# Designing an antibody Fv against dynein light chain Tctex-type 1

The target, dynein light chain Tctex-type 1 from Alveolata: MDDEGENEFVTEQVQEIAKHAINSTLTNVTYTREKVNQWCQQIIDSCLKELSKLDKPFKYCVTCIIMQKNGAPLHTAATAFWDTKTDGLCCMQVGNDTMDCIVTIYAMQI

The starting Fv: VH: DVQLQESGPSLVKPSQTLSLTCSVTGDSRRSNAWSWIRKFPGNRLEYMGYVLFSGSTKYNPSLKSRISITRDTSKNQYYLDLNSVTTEDTATYYCANGSLKYWGQGTLVTVSA VL: DIVLTQSPATLSVTPGNSVSLSCRASQSVDKYLHWYQQKSHESPRLLIKYATELLSGIPSRFSGSGSGTDFTLSINSVETEDFGMYFCQQDYPGPDTFGGGTKLEIK

In silico complex, binder last:
């Protein structure tokens, strides 16, 4: 909730931003090797634009992984050594029929 | 707080390029995107596009072939170029931050022969 | 593009009375609908973000409601300083758009 401690990291809000960025880029597309780099950049840019609309004093790092669904397992983890009271981390995974996408957003309060 | 100020010519001839500058002062750490919006005679508002701090842009499709938004982060300035203008481009032009919370005062640009 | 239709185009009201302004989206914009006031010779002023969230410094007589496609800005006990143009704007992913505006004027 934006009006409660306007400068706080709100995990649900950031998760929704990441989920929407993934869906707006990857809905109704099939894995295409030549396009995945472009899709990663589009998702990252969408995340950064939406994060900027929050008007919160964070620096953000955003990573995006797209993996073709072919039966291989993927395991990932993320952490940071920052201020646990002010900073936040969101990892969001969304898939379609042919791909999984994992977006990780780090927010460091400045 | 963030302060924005538009600058540029108030009169542009048809077929020329309209070029405007947005100068940003104050605490811009909260915003990483900068927008251009225009208001036509008759009070219709049109969102024109934005530029991210990284330089990535996204434009209103109705303007795609004519619009360019760029930035100079060292000067904290953001630029609008609109090519091949007609009298229908006469409007008050505003710059704003990404959330459209902070707006410049606006600059009227008239396109006339 | 998502079309925002504001009604009425003009709303005449006597100060002290309450009014409601409508904004209807051509498709769902979820909660991504925002309200602005613009007085003559001024820049737009953000009043309400995300349909219902009143910005700091905006008088409590302003309130917003709705989600999806139908949104309402309410002004309880209109004051003389409230007359002017009111716009809705959506920033659901895709191109941002504005409504055509409602002029609030003295009756």
């Amino acid at each position: 909730m934006d009006d409660e401690g306007e400068n706080e990291f709100v995990t649900e809000q950031v998760q929704e931003i990441a989920k929407h960025a993934i869906n707006s880029t990857l809905t109704n597309v099939t894995y295409t090797r030549e396009k995945v780099n472009q899709w990663c950049q589009q998702i990252i840019d969408s995340c950064l634009k939406e994060l900027s609309k929050l008007d919160k004093p964070f620096k953000y790092c955003v990573t995006c992984i797209i993996m073709q669904k072919n039966g291989a397992p993927l395991h990932t983890a993320a952490t940071a050594f920052w201020d646990t009271k002010t900073d936040g981390l969101c990892c969001m995974q969304v898939g379609n029929d042919t791909m999984d996408c994992i977006v990780t957003i780090y927010a460091m309060q400045i | 707080d963030v302060q924005l100020q538009e600058s540029g010519p108030s009169l542009v001839k048809p077929s020329q390029t309209l070029s405007l500058t947005c100068s940003v002062t104050g605490d811009s750490r909260r915003s990483n995107a900068w927008s251009w919006i225009r208001k036509f005679p008759g009070n219709r508002l049109e969102y024109m596009g934005y530029v991210l701090f990284s330089g990535s842009t996204k434009y209103n499709p109705s303007l795609k072939s004519r619009i360019s938004i760029t930035r100079d982060t060292s000067k904290n300035q953001y630029y609008l170029d609109l090519n091949s203008v007609t009298t229908e481009d006469t409007a008050t032009y505003y710059c704003a931050n990404g959330s459209l919370k902070y707006w410049g005062q606006g600059t009227l640009v008239t396109v006339s022969a | 593009d998502i079309v925002l239709t504001q009604s009425p185009a003009t709303l005449s009201v006597t100060p002290g009375n309450s009014v409601s302004l409508s904004c209807r989206a051509s498709q769902s914009v979820d909660k991504y609908l925002h309200w602005y006031q613009q007085k003559s010779h001024e820049s737009p002023r953000l009043l309400i973000k995300y349909a219902t969230e009143l910005l700091s410094g905006i008088p409590s007589r302003f309130s917003g409601s709705g989600s999806g496609t139908d949104f309402t800005l309410s002004i309880n006990s209109v004051e003389t300083e409230d007359f002017g143009m009111y716009f809705c704007q959506q920033d659901y992913p895709g191109p941002d758009t504005f409504g055509g505006g409602t002029k609030l004027e003295i009756k």

The site is a charged helical surface running from Asp45 to Lys53 on the target, together with Glu16 and His20 on another helix and loop residues including Asn7, Asp55 and Ile110. Numbering is sequential along each chain, with no antibody scheme applied. However plausible they look, all structures and binding effects here are computed, not measured. Each trial modifies the working design, meaning the best one so far.

## The CDR3 loops and the target's helices

The first trial is light-chain E53T/P93S. Glu53 has no stable target contact, while Pro93 rests on the target's His20. This variant is predicted to bind about as well as the working design, which stays unchanged. Neither new residue holds a contact, so the proline's packing seems dispensable.

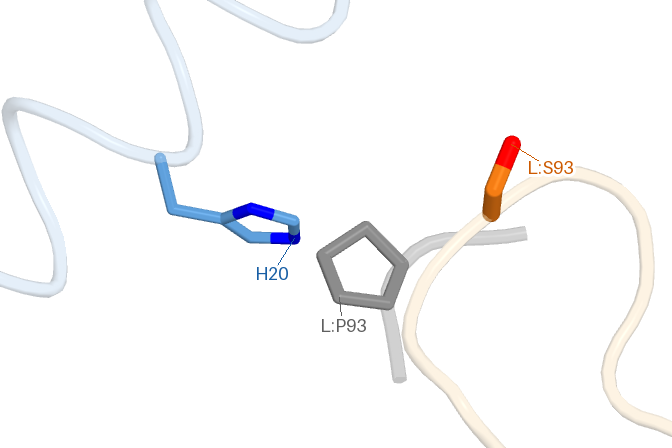
Light-chain P93S beside His20, with the old side chain gray, the new one orange and target residues blue, as in all the close-ups. Throughout, dashed lines are the polar contacts of just the one model drawn; only those that persist from model to model count as bonds in the text.

Next, heavy-chain G98D comes with light-chain Y92Q. Gly98 grazes the target's Lys49, Ser52 and Lys53, and Tyr92 lies against its His20. Predicted binding drops. Asp98 hydrogen-bonds to Ser52 and heavy-chain Lys101 pairs with Asp55, but heavy-chain Asn97 and Ser99 lose their bonds to Asp55, and Arg30 its bond to Asn7. Gln92 only brushes His20. These losses probably outweigh the gains.

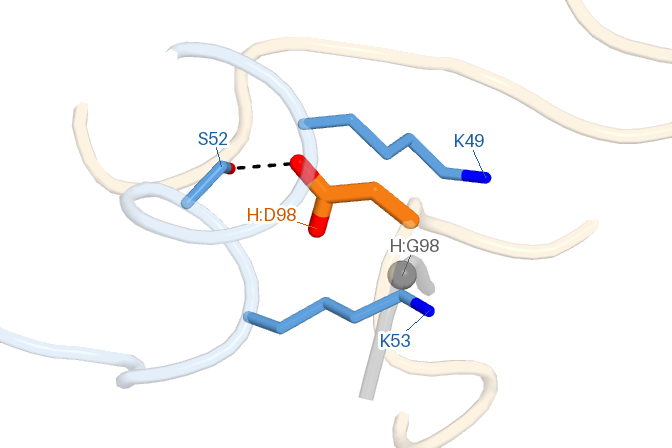
Heavy-chain G98D with the target's Lys49, Ser52 and Lys53.

Heavy-chain L52D/N97K/G98D replaces Leu52, which packs against the target's Asp45 and Lys49, Asn97, which bonds to its Asp55, and Gly98 again. Computed affinity goes down sharply. No reliable pose emerges, so contacts cannot explain the result, though placing a carboxylate near Asp45 could contribute.

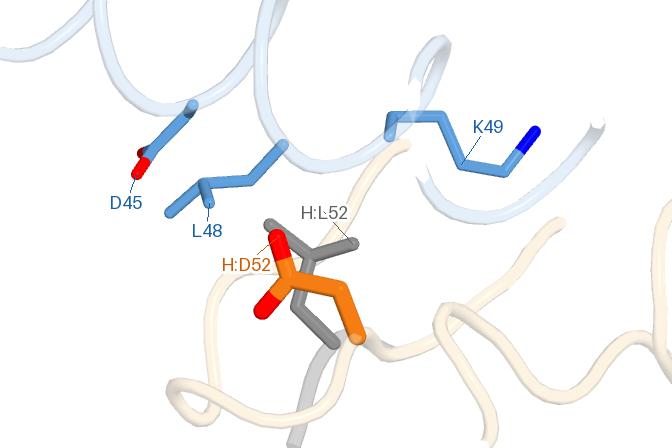
Heavy-chain L52D, overlaid on the earlier design's pose, with the target's Asp45, Leu48 and Lys49.

Light-chain K49P/Y92N changes a framework lysine with no lasting target contact and the tyrosine against the target's His20. The prediction is an improvement in binding, and both edits enter the working design. Asn92 keeps the packing and adds a hydrogen bond to His20, while heavy-chain Asn32 gains bonds to the target's Lys59 and Phe58 backbone. A polar partner may suit the histidine, but an indirect effect of Pro49, which makes no steady contact, is also possible.

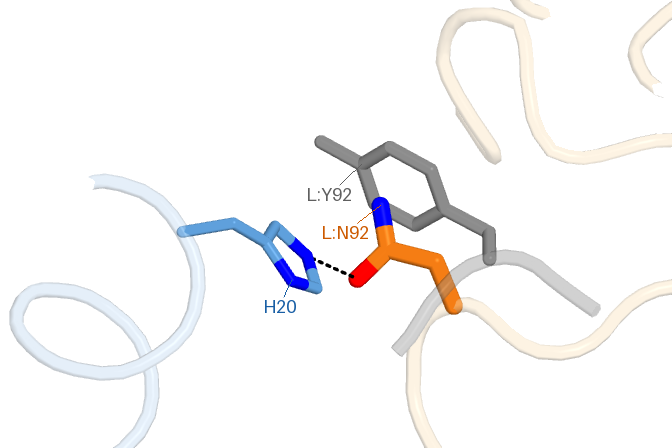
Light-chain Y92N beside the target's His20.

## The CDR1 loops and their neighbors

In heavy-chain S28D/R30V, Ser28 starts out skimming the target's Lys59. Arg30 hydrogen-bonds to its Asn7 and Asp55 backbone and packs on Asp55 and Pro57. The variant is predicted to bind less avidly than the working design. Val30 still packs on that loop, but its side chain cannot hydrogen-bond, which may be the cost. Asp28 finds no partner, and heavy-chain Asn32 lets go of Lys59.

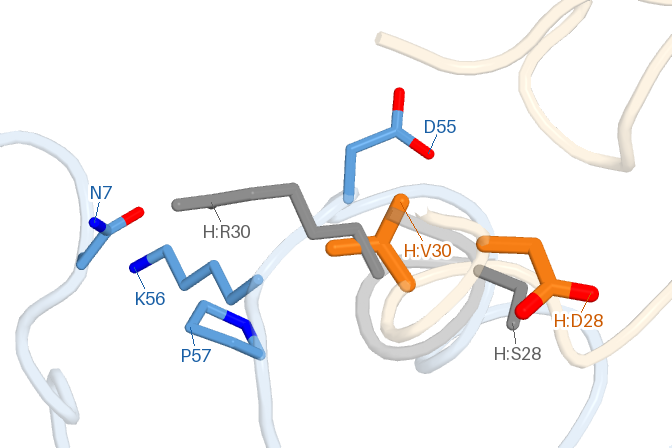
Heavy-chain S28D/R30V with the target's Asn7, Asp55, Lys56 and Pro57.

Heavy-chain G98E with light-chain Y50W enlarges two residues that make only glancing contact, Gly98 around the target's Ser52 and Tyr50 at its Glu50 and Lys53. Modelled binding drops steeply. Glu98 packs on Lys49, and Trp50 bonds to Glu50 and packs along the helix. However, the pose shifts, heavy-chain Arg29 leaves Ile110 and Arg30 loses its hydrogen bonds. The added bulk may push the Fv out of register.

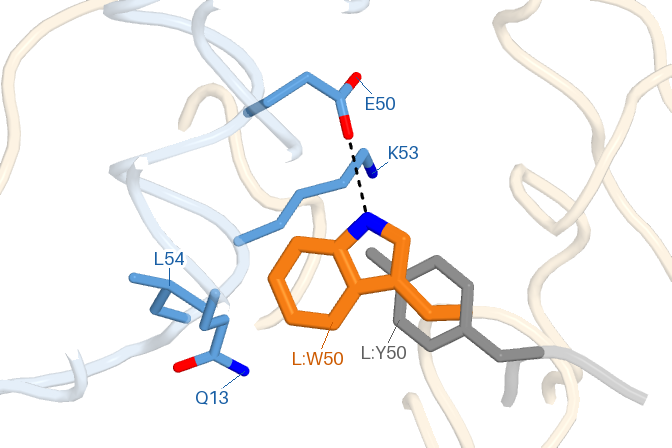
Light-chain Y50W with the target's Gln13, Glu50, Lys53 and Leu54.

Light-chain K31W/Y32F replaces Lys31, salt-bridged to the target's Glu16, and Tyr32, packed on its His20. Predicted affinity goes down a long way. Trp31 merely lies against Glu16, Phe32 packs on His20 and Glu50, and heavy-chain Asn32 loses its bonds to Phe58 and Lys59. Purely hydrophobic contact is probably a poor trade beside these carboxylates.

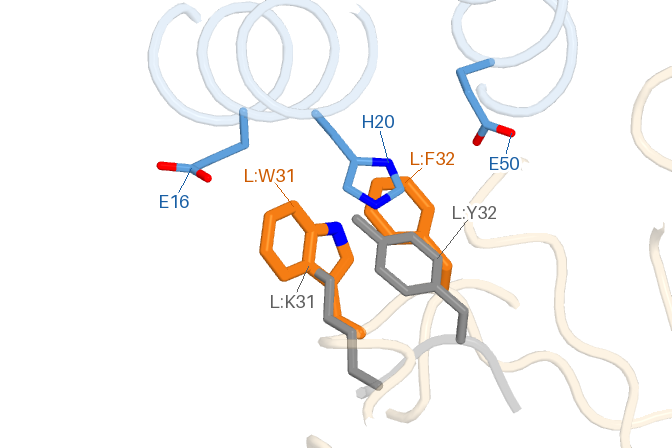
Light-chain K31W/Y32F with the target's Glu16, His20 and Glu50.

Now take heavy-chain G98A with light-chain N92R. Gly98 hardly meets the target, and Asn92 bonds to its His20. What you get is a predicted improvement, and both edits are carried forward. Arg92 retains the His20 bond and forms salt bridges with Glu16 and Glu50, although light-chain Lys31 gives up Glu16. Ala98 packs on Lys49, Ser52 and Lys53. Heavy-chain residues 31 to 33 now bond to Ser52, with Asn32 releasing Phe58 and Lys59. A methyl group seems to fit where the acids did not, and arginine suits the acidic patch, but their contributions cannot be separated.

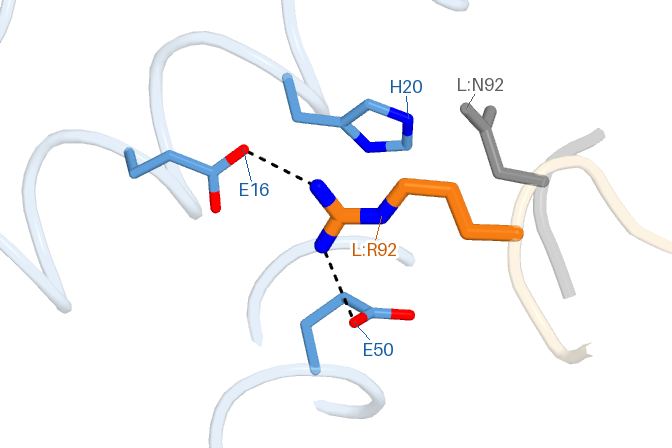
Light-chain N92R with the target's Glu16, His20 and Glu50.

## Heavy-chain contacts from Asp45 to Asp55

Heavy-chain S31T/L52R comes with light-chain D91F. Ser31 bonds to the target's Ser52, Leu52 packs on its Asp45 and Lys49, and Asp91 pairs with its Lys53. This variant is expected to bind far less avidly than the working design. Without a trustworthy pose the cause is uncertain, but Phe91 cannot supply the salt bridge, and Arg52 could repel Lys49.

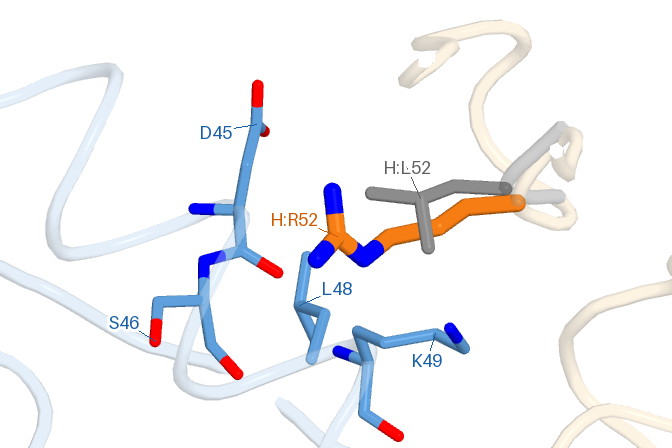
Heavy-chain L52R, overlaid on the earlier design's pose, with the target's Asp45, Ser46, Leu48 and Lys49.

Heavy-chain R30S/L52F changes that same leucine, along with Arg30, which here pairs with the target's Asp2 as well as bonding to Asn7 and Asp55. Computed binding drops heavily. Ser30 only grazes Ser52 and Lys56, and Phe52 packs on Leu48 and Lys49. Heavy-chain Ser31 and Ala33 lose their bonds to Ser52. Serine is probably too short to replace arginine, and the larger ring may also disturb the fit.

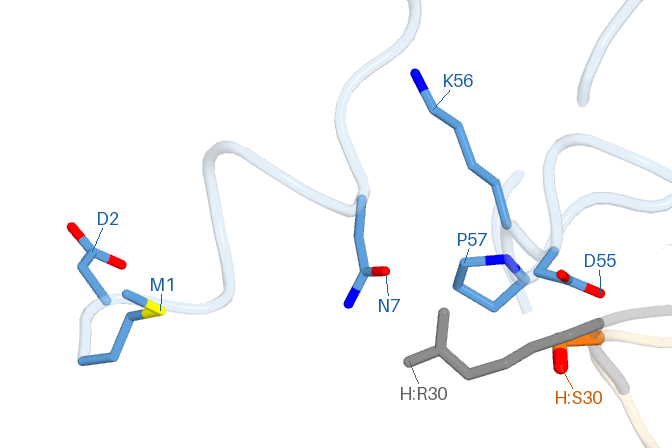
Heavy-chain R30S with the target's Met1, Asp2, Asn7, Asp55, Lys56 and Pro57.

Heavy-chain R29T/R30I/L52F revisits both positions and also replaces Arg29, which packs on the target's Ile110 and bonds to its backbone. Expected affinity goes down sharply. Phe52 keeps leucine's partners, but the pose moves, Thr29 and Ile30 hold no contacts, and bonds to Ser52 disappear. This suggests that the long arginines help anchor CDR-H1.

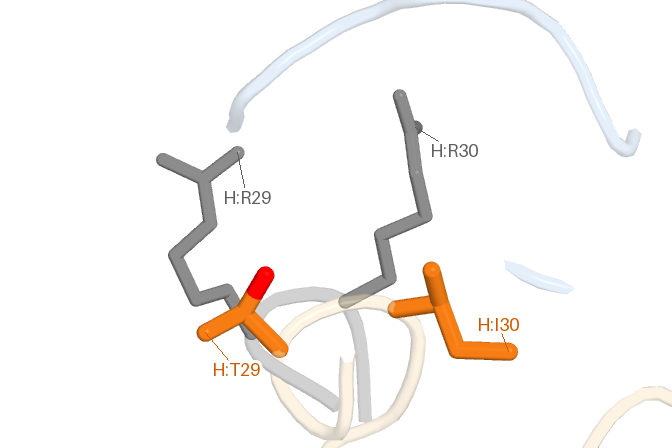
Heavy-chain R29T/R30I, with the old binder overlaid on the new pose and no target residue close enough to draw.

## The Glu16 patch and the Ser52 region

Light-chain D30N/R92G replaces Asp30, which has no stable contact, and Arg92, which engages the target's Glu16, His20 and Glu50. The result is a predicted decline in binding. Neither new residue holds on to the target, so losing arginine's interactions is the likeliest reason.

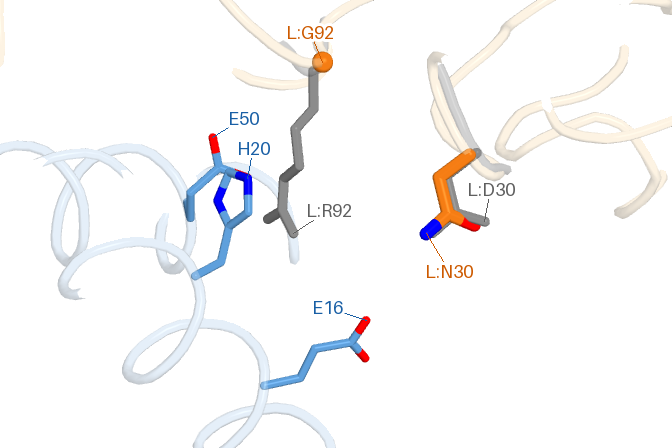
Light-chain D30N/R92G with the target's Glu16, His20 and Glu50.

In heavy-chain N32G/F53N/S54T, Asn32 bonds through its backbone to the target's Ser52, while Phe53 and Ser54 lack steady contacts. The variant is predicted to bind more avidly, and it becomes the working design. Gly32 preserves the backbone bond, Asn53 stays free and Thr54 just brushes Leu48. The contacts do not explain the gain, though glycine might ease the loop's fit.

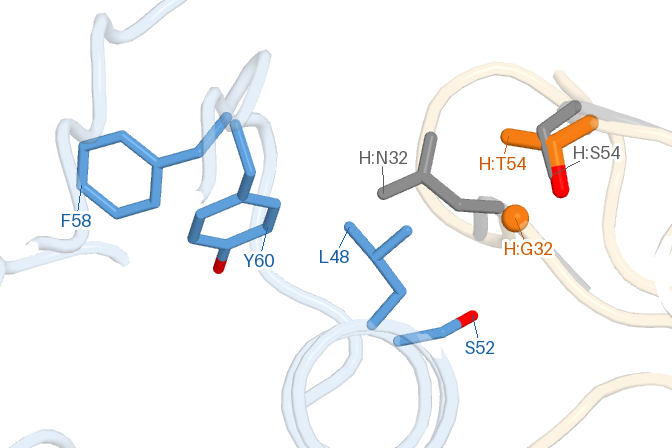
Heavy-chain N32G/S54T with the target's Leu48, Ser52, Phe58 and Tyr60.

Heavy-chain R30D/Y50E puts acids in place of Arg30, bonded to the target's Asn7 and Asp55, and Tyr50, packed on its Lys49. Predicted binding drops substantially. Glu50 forms a salt bridge with Lys49, but Asp30 only packs on Asp55, and heavy-chain Ser31 and Ala33 release Ser52. Lost hydrogen bonds and neighboring negative charges probably outweigh the new ion pair.

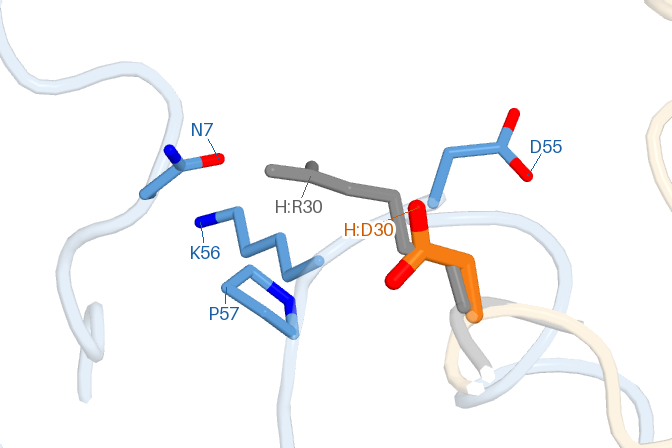
Heavy-chain R30D with the target's Asn7, Asp55, Lys56 and Pro57.

Heavy-chain G32N with light-chain R92H changes the glycine bonded to the target's Ser52 and the arginine bridging its Glu16 and Glu50. Modelled affinity goes down. Asn32 keeps the backbone bond, but His92 makes no lasting contact, and small gains elsewhere do not compensate. Shorter and mostly neutral, histidine seems unable to stand in for arginine, though restoring Asn32 may also matter.

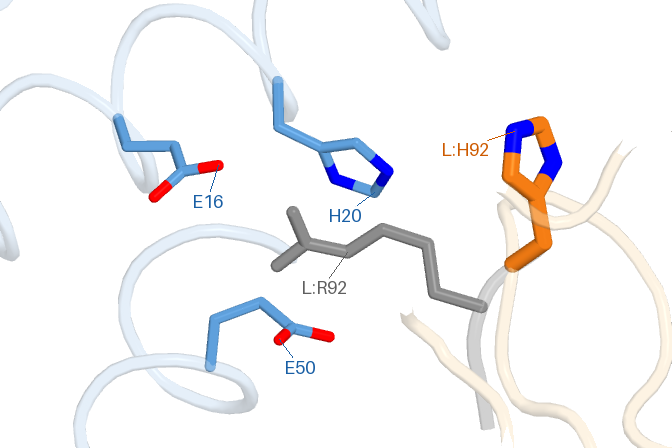
Light-chain R92H with the target's Glu16, His20 and Glu50.

## The whole interface

The best design carries heavy-chain N32G/F53N/S54T/G98A and light-chain K49P/Y92R. It is predicted to bind far better than the starting Fv, with a confidently modelled interface.

Its sequence: VH: DVQLQESGPSLVKPSQTLSLTCSVTGDSRRSGAWSWIRKFPGNRLEYMGYVLNTGSTKYNPSLKSRISITRDTSKNQYYLDLNSVTTEDTATYYCANASLKYWGQGTLVTVSA VL: DIVLTQSPATLSVTPGNSVSLSCRASQSVDKYLHWYQQKSHESPRLLIPYATELLSGIPSRFSGSGSGTDFTLSINSVETEDFGMYFCQQDRPGPDTFGGGTKLEIK

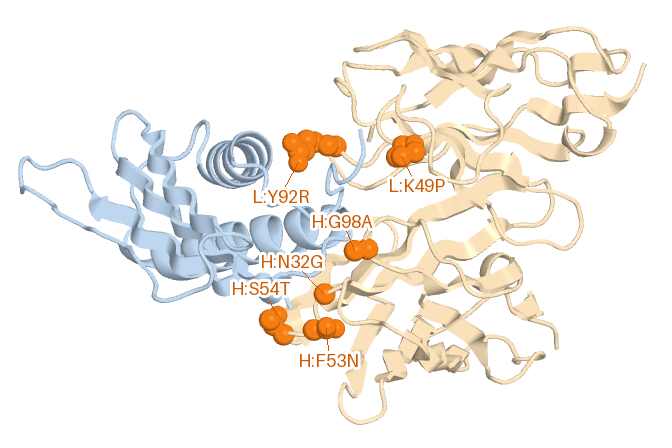
The final complex, with the target pale blue, the binder pale orange and side chains that differ from the start as orange spheres.

The predictions favor long, basic side chains at both ends of the site. Heavy-chain Arg30 bonds to the target's Asn7 and Asp55, with Arg29 against Ile110, while light-chain Arg92 spans Glu16 and Glu50 and packs on His20.

Between them, the favored residues are small ones at heavy-chain 31 to 33, bonding to the target's Ser52, and alanine at heavy-chain 98. Heavy-chain Tyr50 and Leu52 pack on Lys49, heavy-chain Asn97 and Ser99 hydrogen-bond to Asp55, and light-chain Asp91 supplies the acid for Lys53.

The predictions argue against shortening the arginines, placing acids at heavy-chain 98, putting charge or an aromatic ring at heavy-chain 52, or trading light-chain polar groups for hydrophobic bulk. Because every trial combines edits, these single-position preferences remain inferences. Throughout, a new contact tends to be a poor bargain when it comes at the expense of the bonds to Ser52 and Asp55.